Scientist: The target is a DUF1798 family protein from Bacillaceae: MEKYSDVMKQSSALLETVDEGLQHMQTLLKHGKYEATISLFEDIVQAFSTIEKSVLNLPEELLTDDIQSLTGKVRNALDSVVDAYEANRYGSVRELLQFTLLPVYRKWAKELNRTFTLYVVS

The starting design is a 90-residue minibinder: MSEVEKKFEELLEKHGPKTLEEVIKLFEESVEASDSPLLKRKARKKLEPVKDLVELGEIDDVDELAKVLGLVLAYVSAQVEKAEEEAAAQ

This is the structural model for those sequences.
Amino acid sequence: MEKYSDVMKQSSALLETVDEGLQHMQTLLKHGKYEATISLFEDIVQAFSTIEKSVLNLPEELLTDDIQSLTGKVRNALDSVVDAYEANRYGSVRELLQFTLLPVYRKWAKELNRTFTLYVVS
Amino acid sequence: MSEVEKKFEELLEKHGPKTLEEVIKLFEESVEASDSPLLKRKARKKLEPVKDLVELGEIDDVDELAKVLGLVLAYVSAQVEKAEEEAAAQ
């Protein structure tokens, strides 16, 4: 009980850090600082994976169809960005971040935070 | 890449840490080498949730932790740079 609450609390802090990292990545891309985004993106992918792992360890009732669907969409968006980096298509990276990854990530994070808030409060 | 990020990467390459605790110590060393009291304060604050996840067993790999802490430094350094630029423009 206290363990799940602590995991949710600290995972929520990491969700905020990832969102801030994605915004920083977007700013760097906008200013043409593409090389600086490569290691930042790798760290973002790892932080997403850490959160995903922590969510899978939570009670099954928290793993709604919406969360599972959004998790897959975020994973797919991350994979598309990797493909664009591997192809050296930094304009594609910028567009994927703005129009695909950020929107789906924010939707996923919002759903997780809503679920965490309900569980922690209860 | 900020100076604190470069320092952390240099320390990770130099020491090749094998434990989560060693990674955290290198992160702290990188932060304490900074000339910015604001950066030190923000980085220390952002470290605490990460340390809690390590203690809870939710971060259990050295490479995983190094990347999460790298993200923390990227965010904190960007936030501090923006704040210092705004102060200089006053």

Where do they meet?

Colleague: The binder's third and fourth helices, and the loop between them, lie against a helical surface of the target. That surface includes nonpolar Val7, Val18 and Ile44, acidic Asp6, Glu20 and Asp43, and basic Lys53. All structures and binding effects here are computed estimates that experiments would have to confirm.

Scientist: Each trial builds on the best design so far, the parent. The first is D52K, in the binder's third helix, where aspartate touches and hydrogen-bonds to the target's Gln10. What happens?

Colleague: Computed binding goes up sharply, and this becomes the parent. Lysine rests against Gln10 without the hydrogen bond. The likely benefit is electrostatic, since the replacement removes a negative charge near the target's Asp6.

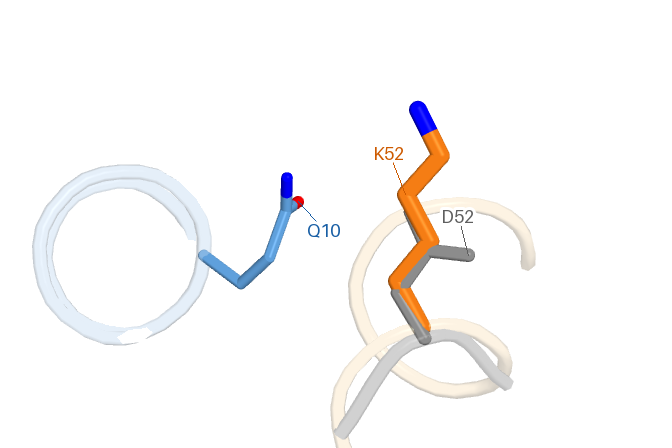
D52K beside target Gln10, with the old side chain in gray, the new one in orange and the target's residues in blue. In every panel, a dashed line is a polar contact in that particular model; the discussion ignores those that don't recur across predictions.

Scientist: What about E58I? This loop glutamate contacts the target's Val7 and Ser54, and hydrogen-bonds to its Ser54 and Asn57, with a backbone hydrogen bond to its Lys53.

Colleague: The variant is expected to be a stronger binder, so E58I is carried forward. Isoleucine keeps the backbone bond and the contacts with Val7 and Ser54, giving up the other hydrogen bonds. A nonpolar side chain probably suits Val7 better and costs less to withdraw from water.

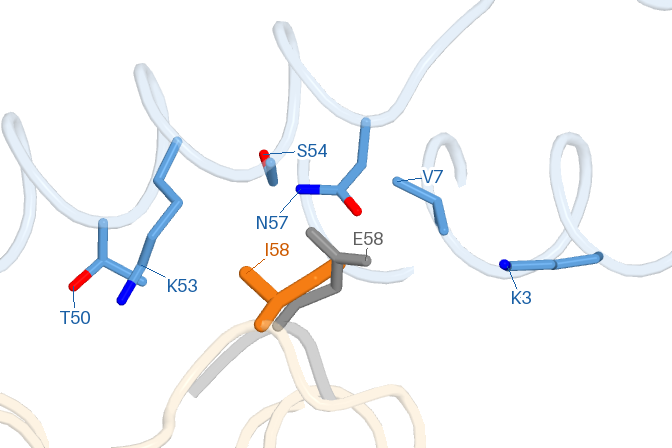
E58I among target Val7, Lys53, Ser54 and Asn57.

Scientist: In the binder's fourth helix, Leu71 nestles against the target's Thr17, Val18 and Ile44. How does L71H fare?

Colleague: It ranks far lower, and the parent stays. The variant cannot be placed reliably on the target, so its contacts are unknown. Presumably this largely nonpolar patch accommodates a flat, polar ring much less well than leucine.

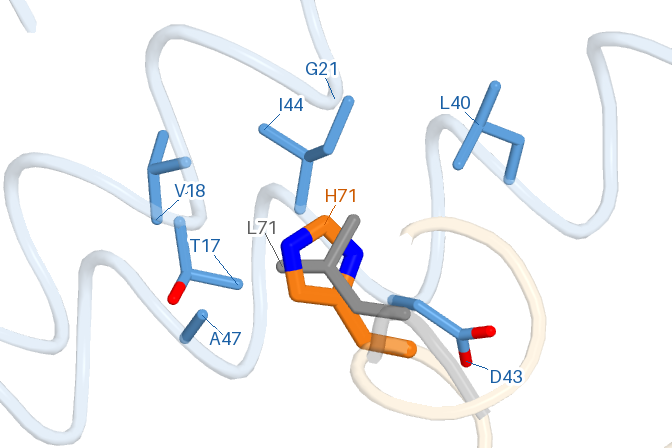
L71H with surrounding target residues, including Thr17, Val18 and Ile44.

Scientist: And L53I, in the third helix, where the binder's leucine leans on the target's Gln10?

Colleague: That is predicted to be very damaging, so leucine remains. Isoleucine touches the target's Gln10 and Leu14, binder Ile58 gains contact with target Lys53, and binder Glu64 hydrogen-bonds to target Gln46. These added contacts don't explain the drop. Isoleucine branches next to the backbone, which may strain the helix or its packing.

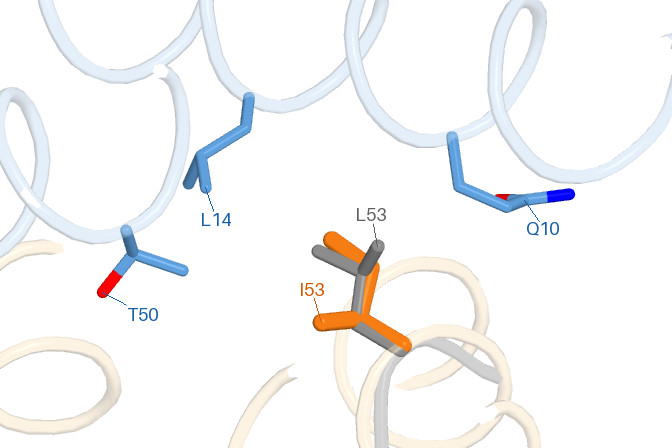
L53I near target Gln10, Leu14 and Thr50.

Scientist: Tyr75, in the binder's fourth helix, lies against the target's Glu20. What does Y75V do?

Colleague: It is predicted to be helpful and joins the parent. Valine still touches Glu20, and the binder's Gln79 now hydrogen-bonds to that glutamate. Removing the bulky ring may give the glutamine, a helical turn away, room to reach it.

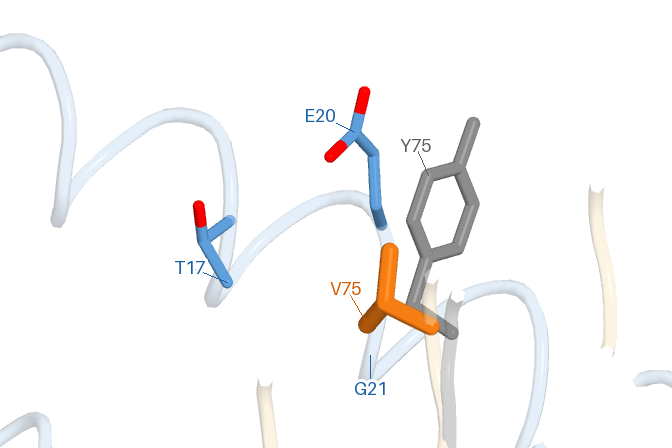
Y75V alongside target Thr17, Glu20 and Gly21.

Scientist: K67G removes a fourth-helix side chain that runs along the target's Asp43 and Gln46. How does it compare?

Colleague: It ranks about level with the parent, which keeps lysine. Glycine hardly reaches either residue, while the binder's Leu71 picks up contact with Asp43. The lysine's contacts seem to add little, or the new one compensates.

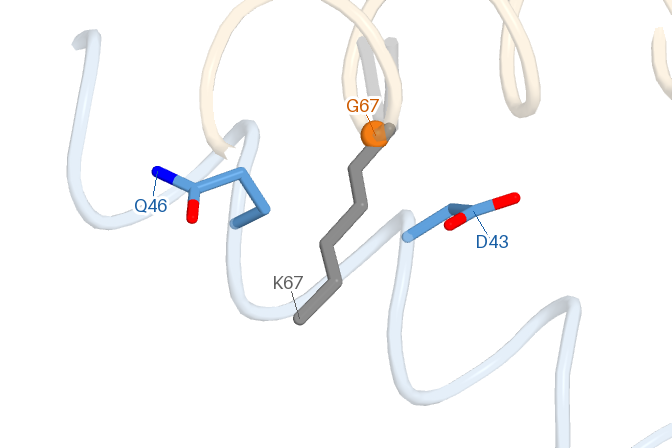
K67G opposite target Asp43 and Gln46.

Scientist: In the same helix, the binder's Glu64 touches target Gln46, hydrogen-bonds to target Thr50 and forms a salt bridge with target Lys53. What comes of E64T?

Colleague: Computed binding holds steady, and glutamate stays. Threonine touches and hydrogen-bonds to Gln46 but loses the other links. Polar groups must shed water to pair up, so these arrangements may be worth about the same.

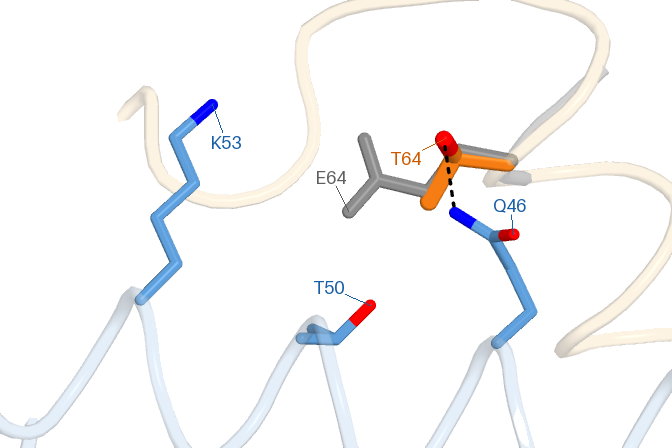
E64T with target Gln46, Thr50 and Lys53.

Scientist: Back in the third helix, the parent's Lys52 rests on the target's Gln10. What about K52T?

Colleague: It is predicted to be harmless, with no gain to carry forward. Threonine also touches Gln10, though binder Val68 loses contact with target Ala47. Since a neutral residue does as well as lysine, the earlier gain probably owes more to removing aspartate than to adding positive charge.

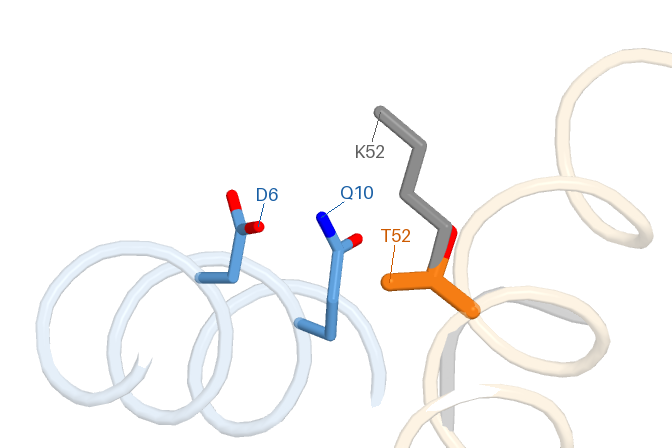
K52T next to target Asp6 and Gln10.

Scientist: Ala78, late in the binder's fourth helix, meets the target's His24. How does A78P come out?

Colleague: The ranking is essentially unchanged, and alanine is retained. Proline keeps the His24 contact. It usually disrupts helices, but a distortion at this edge of the interface may matter little.

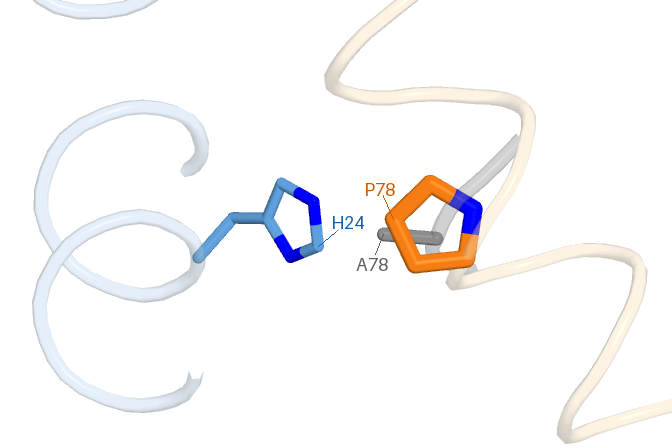
A78P facing target His24.

Scientist: L56M changes a third-helix leucine that sits against the target's Asp6 and Val7. What is the result?

Colleague: The variant is expected to bind about as well, so the parent stands. Methionine covers the same residues, while binder Val68 loses its contact with target Ala47. A flexible nonpolar chain can apparently do leucine's job here.

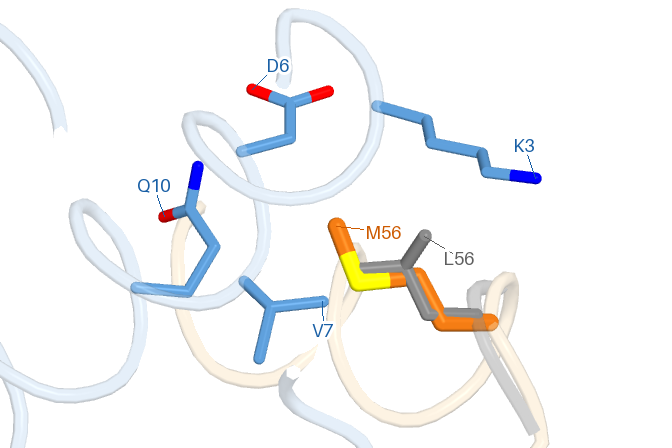
L56M amid target Lys3, Asp6, Val7 and Gln10.

Scientist: The binder's Val72, in the fourth helix, only grazes the target's Thr17. And with V72T?

Colleague: Computed binding scarcely moves, and valine stays. Threonine is similarly marginal to Thr17, and the contact between binder Val68 and target Ala47 again drops out. The similar shape and minimal contact probably leave the target indifferent to the new hydroxyl.

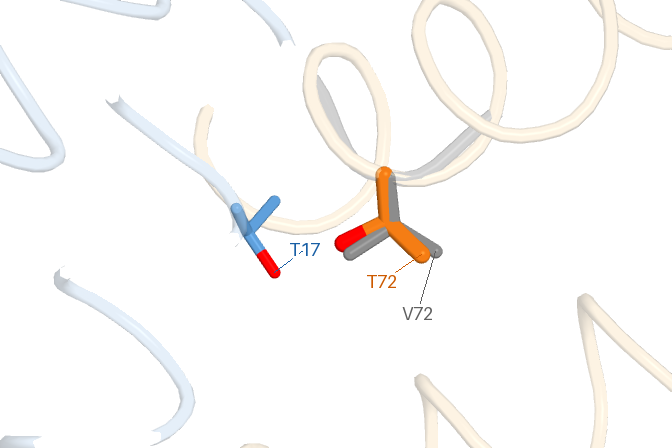
V72T close to target Thr17.

Scientist: Lys46, in the binder's third helix, hydrogen-bonds to target Thr17 and forms a salt bridge with target Glu20. What does K46Q bring?

Colleague: It is predicted to be tolerated, without displacing the parent. Glutamine makes only glancing contact with those residues. Competition from water may leave the lysine's bonds with little net value.

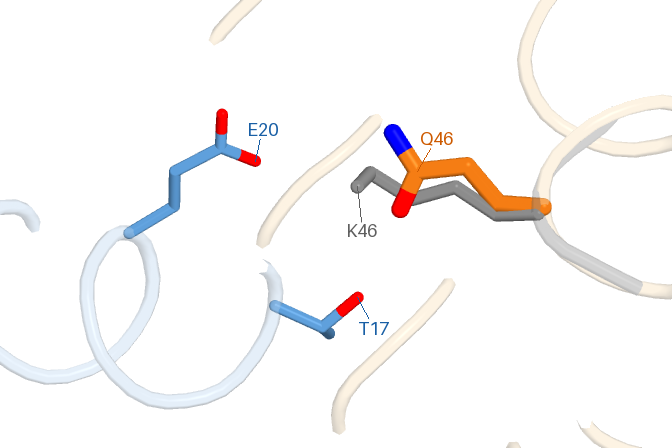
K46Q across from target Thr17 and Glu20.

Scientist: What about L56I, at the third-helix leucine that touches the target's Asp6 and Val7?

Colleague: It ranks alongside the parent, which is kept. Isoleucine preserves those contacts, while binder Val68 parts from target Ala47. With leucine, methionine and isoleucine all comparable, this spot seems undemanding about shape, unlike binder position 53.

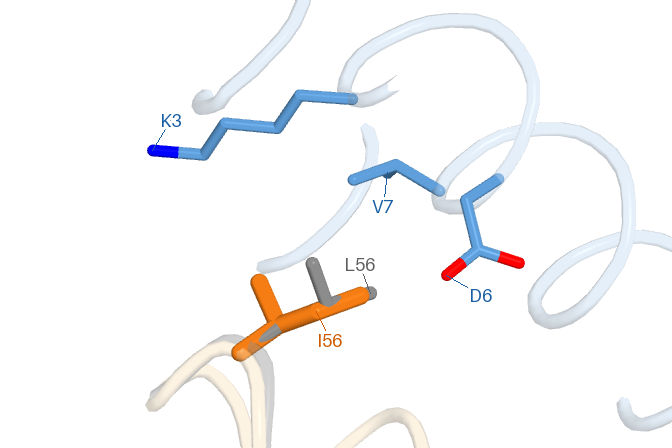
L56I by target Lys3, Asp6 and Val7.

Scientist: In the binder's loop, Ile59 presses against the target's Thr50. How does I59L do?

Colleague: Predicted binding is much the same, so isoleucine stays. Leucine still meets Thr50. Binder Ile58 gains contact with target Lys53, and binder Glu64 loses its hydrogen bond to Thr50, shifts that may be minor or may cancel.

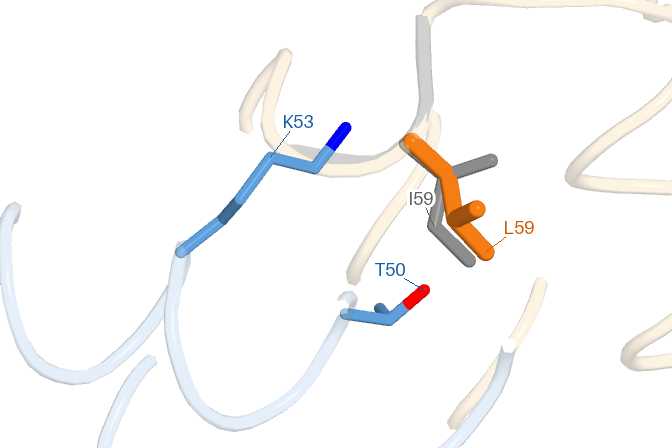
I59L with target Thr50 and Lys53.

Scientist: And I59V, which shortens that same loop isoleucine next to the target's Thr50?

Colleague: This is predicted to be neutral too, and the parent is unchanged. Valine merely brushes the target's Thr50 and Lys53, suggesting that close packing from this position contributes little.

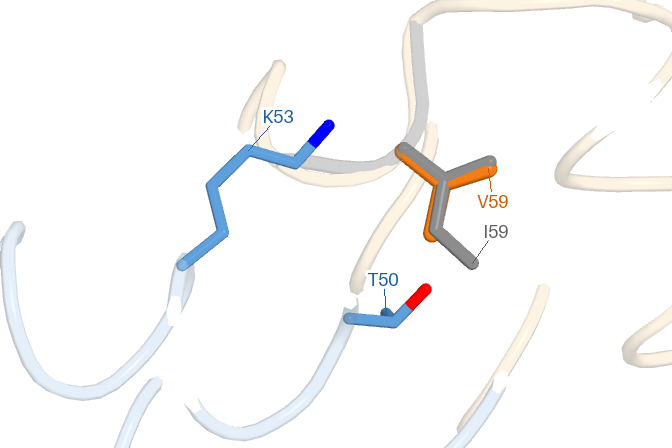
I59V near target Thr50 and Lys53.

Scientist: What does A78S do in the fourth helix, where the binder's alanine touches the target's His24?

Colleague: Computed binding stays level, and the replacement is not kept. Serine maintains the contact and adds a hydrogen bond to His24, which perhaps just replaces one with water. Alanine, proline and serine rank alike, so the position appears permissive.

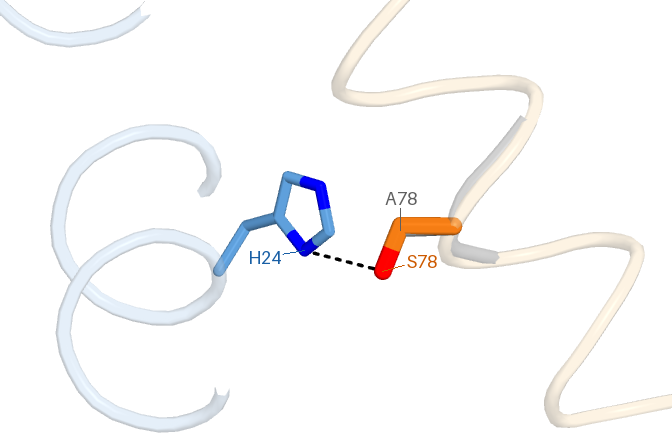
A78S beside target His24.

Scientist: Which design ranks highest overall?

Colleague: The one carrying D52K/E58I/Y75V. It is expected to be a much stronger binder than the starting design, and its interface is modelled with confidence. Its sequence is: MSEVEKKFEELLEKHGPKTLEEVIKLFEESVEASDSPLLKRKARKKLEPVKKLVELGIIDDVDELAKVLGLVLAVVSAQVEKAEEEAAAQ

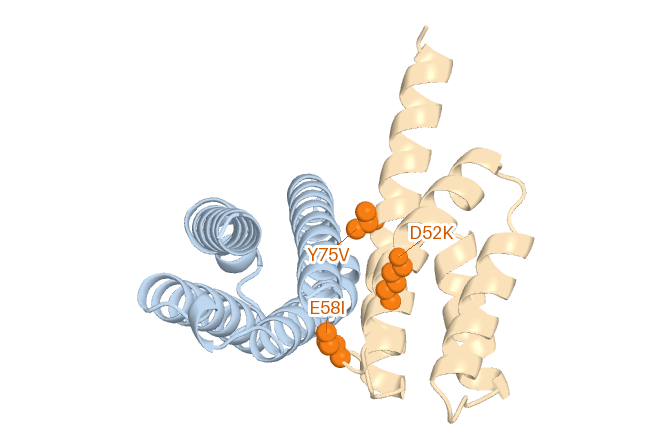
The whole final complex, with the target in pale blue, the binder in pale orange and the D52K/E58I/Y75V side chains as orange spheres.

Scientist: So what does this target want from a binder?

Colleague: The predictions favor leucine at binder positions 71 and 53, which appear to carry the interface. Leu71 covers the target's Thr17, Val18 and Ile44, and Leu53 meets its Gln10. Avoid histidine at 71 and even the closely related isoleucine at 53.

They also favor lysine or threonine over aspartate at binder position 52, near the target's Asp6 and Gln10. Nonpolar isoleucine is preferred to glutamate at 58, against the target's Val7 and Ser54. At 75, compact valine is preferred to tyrosine, possibly because it lets the binder's Gln79 reach the target's Glu20.

Binder positions 46, 56, 59, 64, 67, 72 and 78 accept the replacements tried, one at a time, although only nonpolar ones are sampled at 56 and 59. Adding a hydrogen bond or losing a salt bridge among these positions leaves computed binding about the same, so the predictions favor attention to side-chain fit and charge placement over simply adding contacts.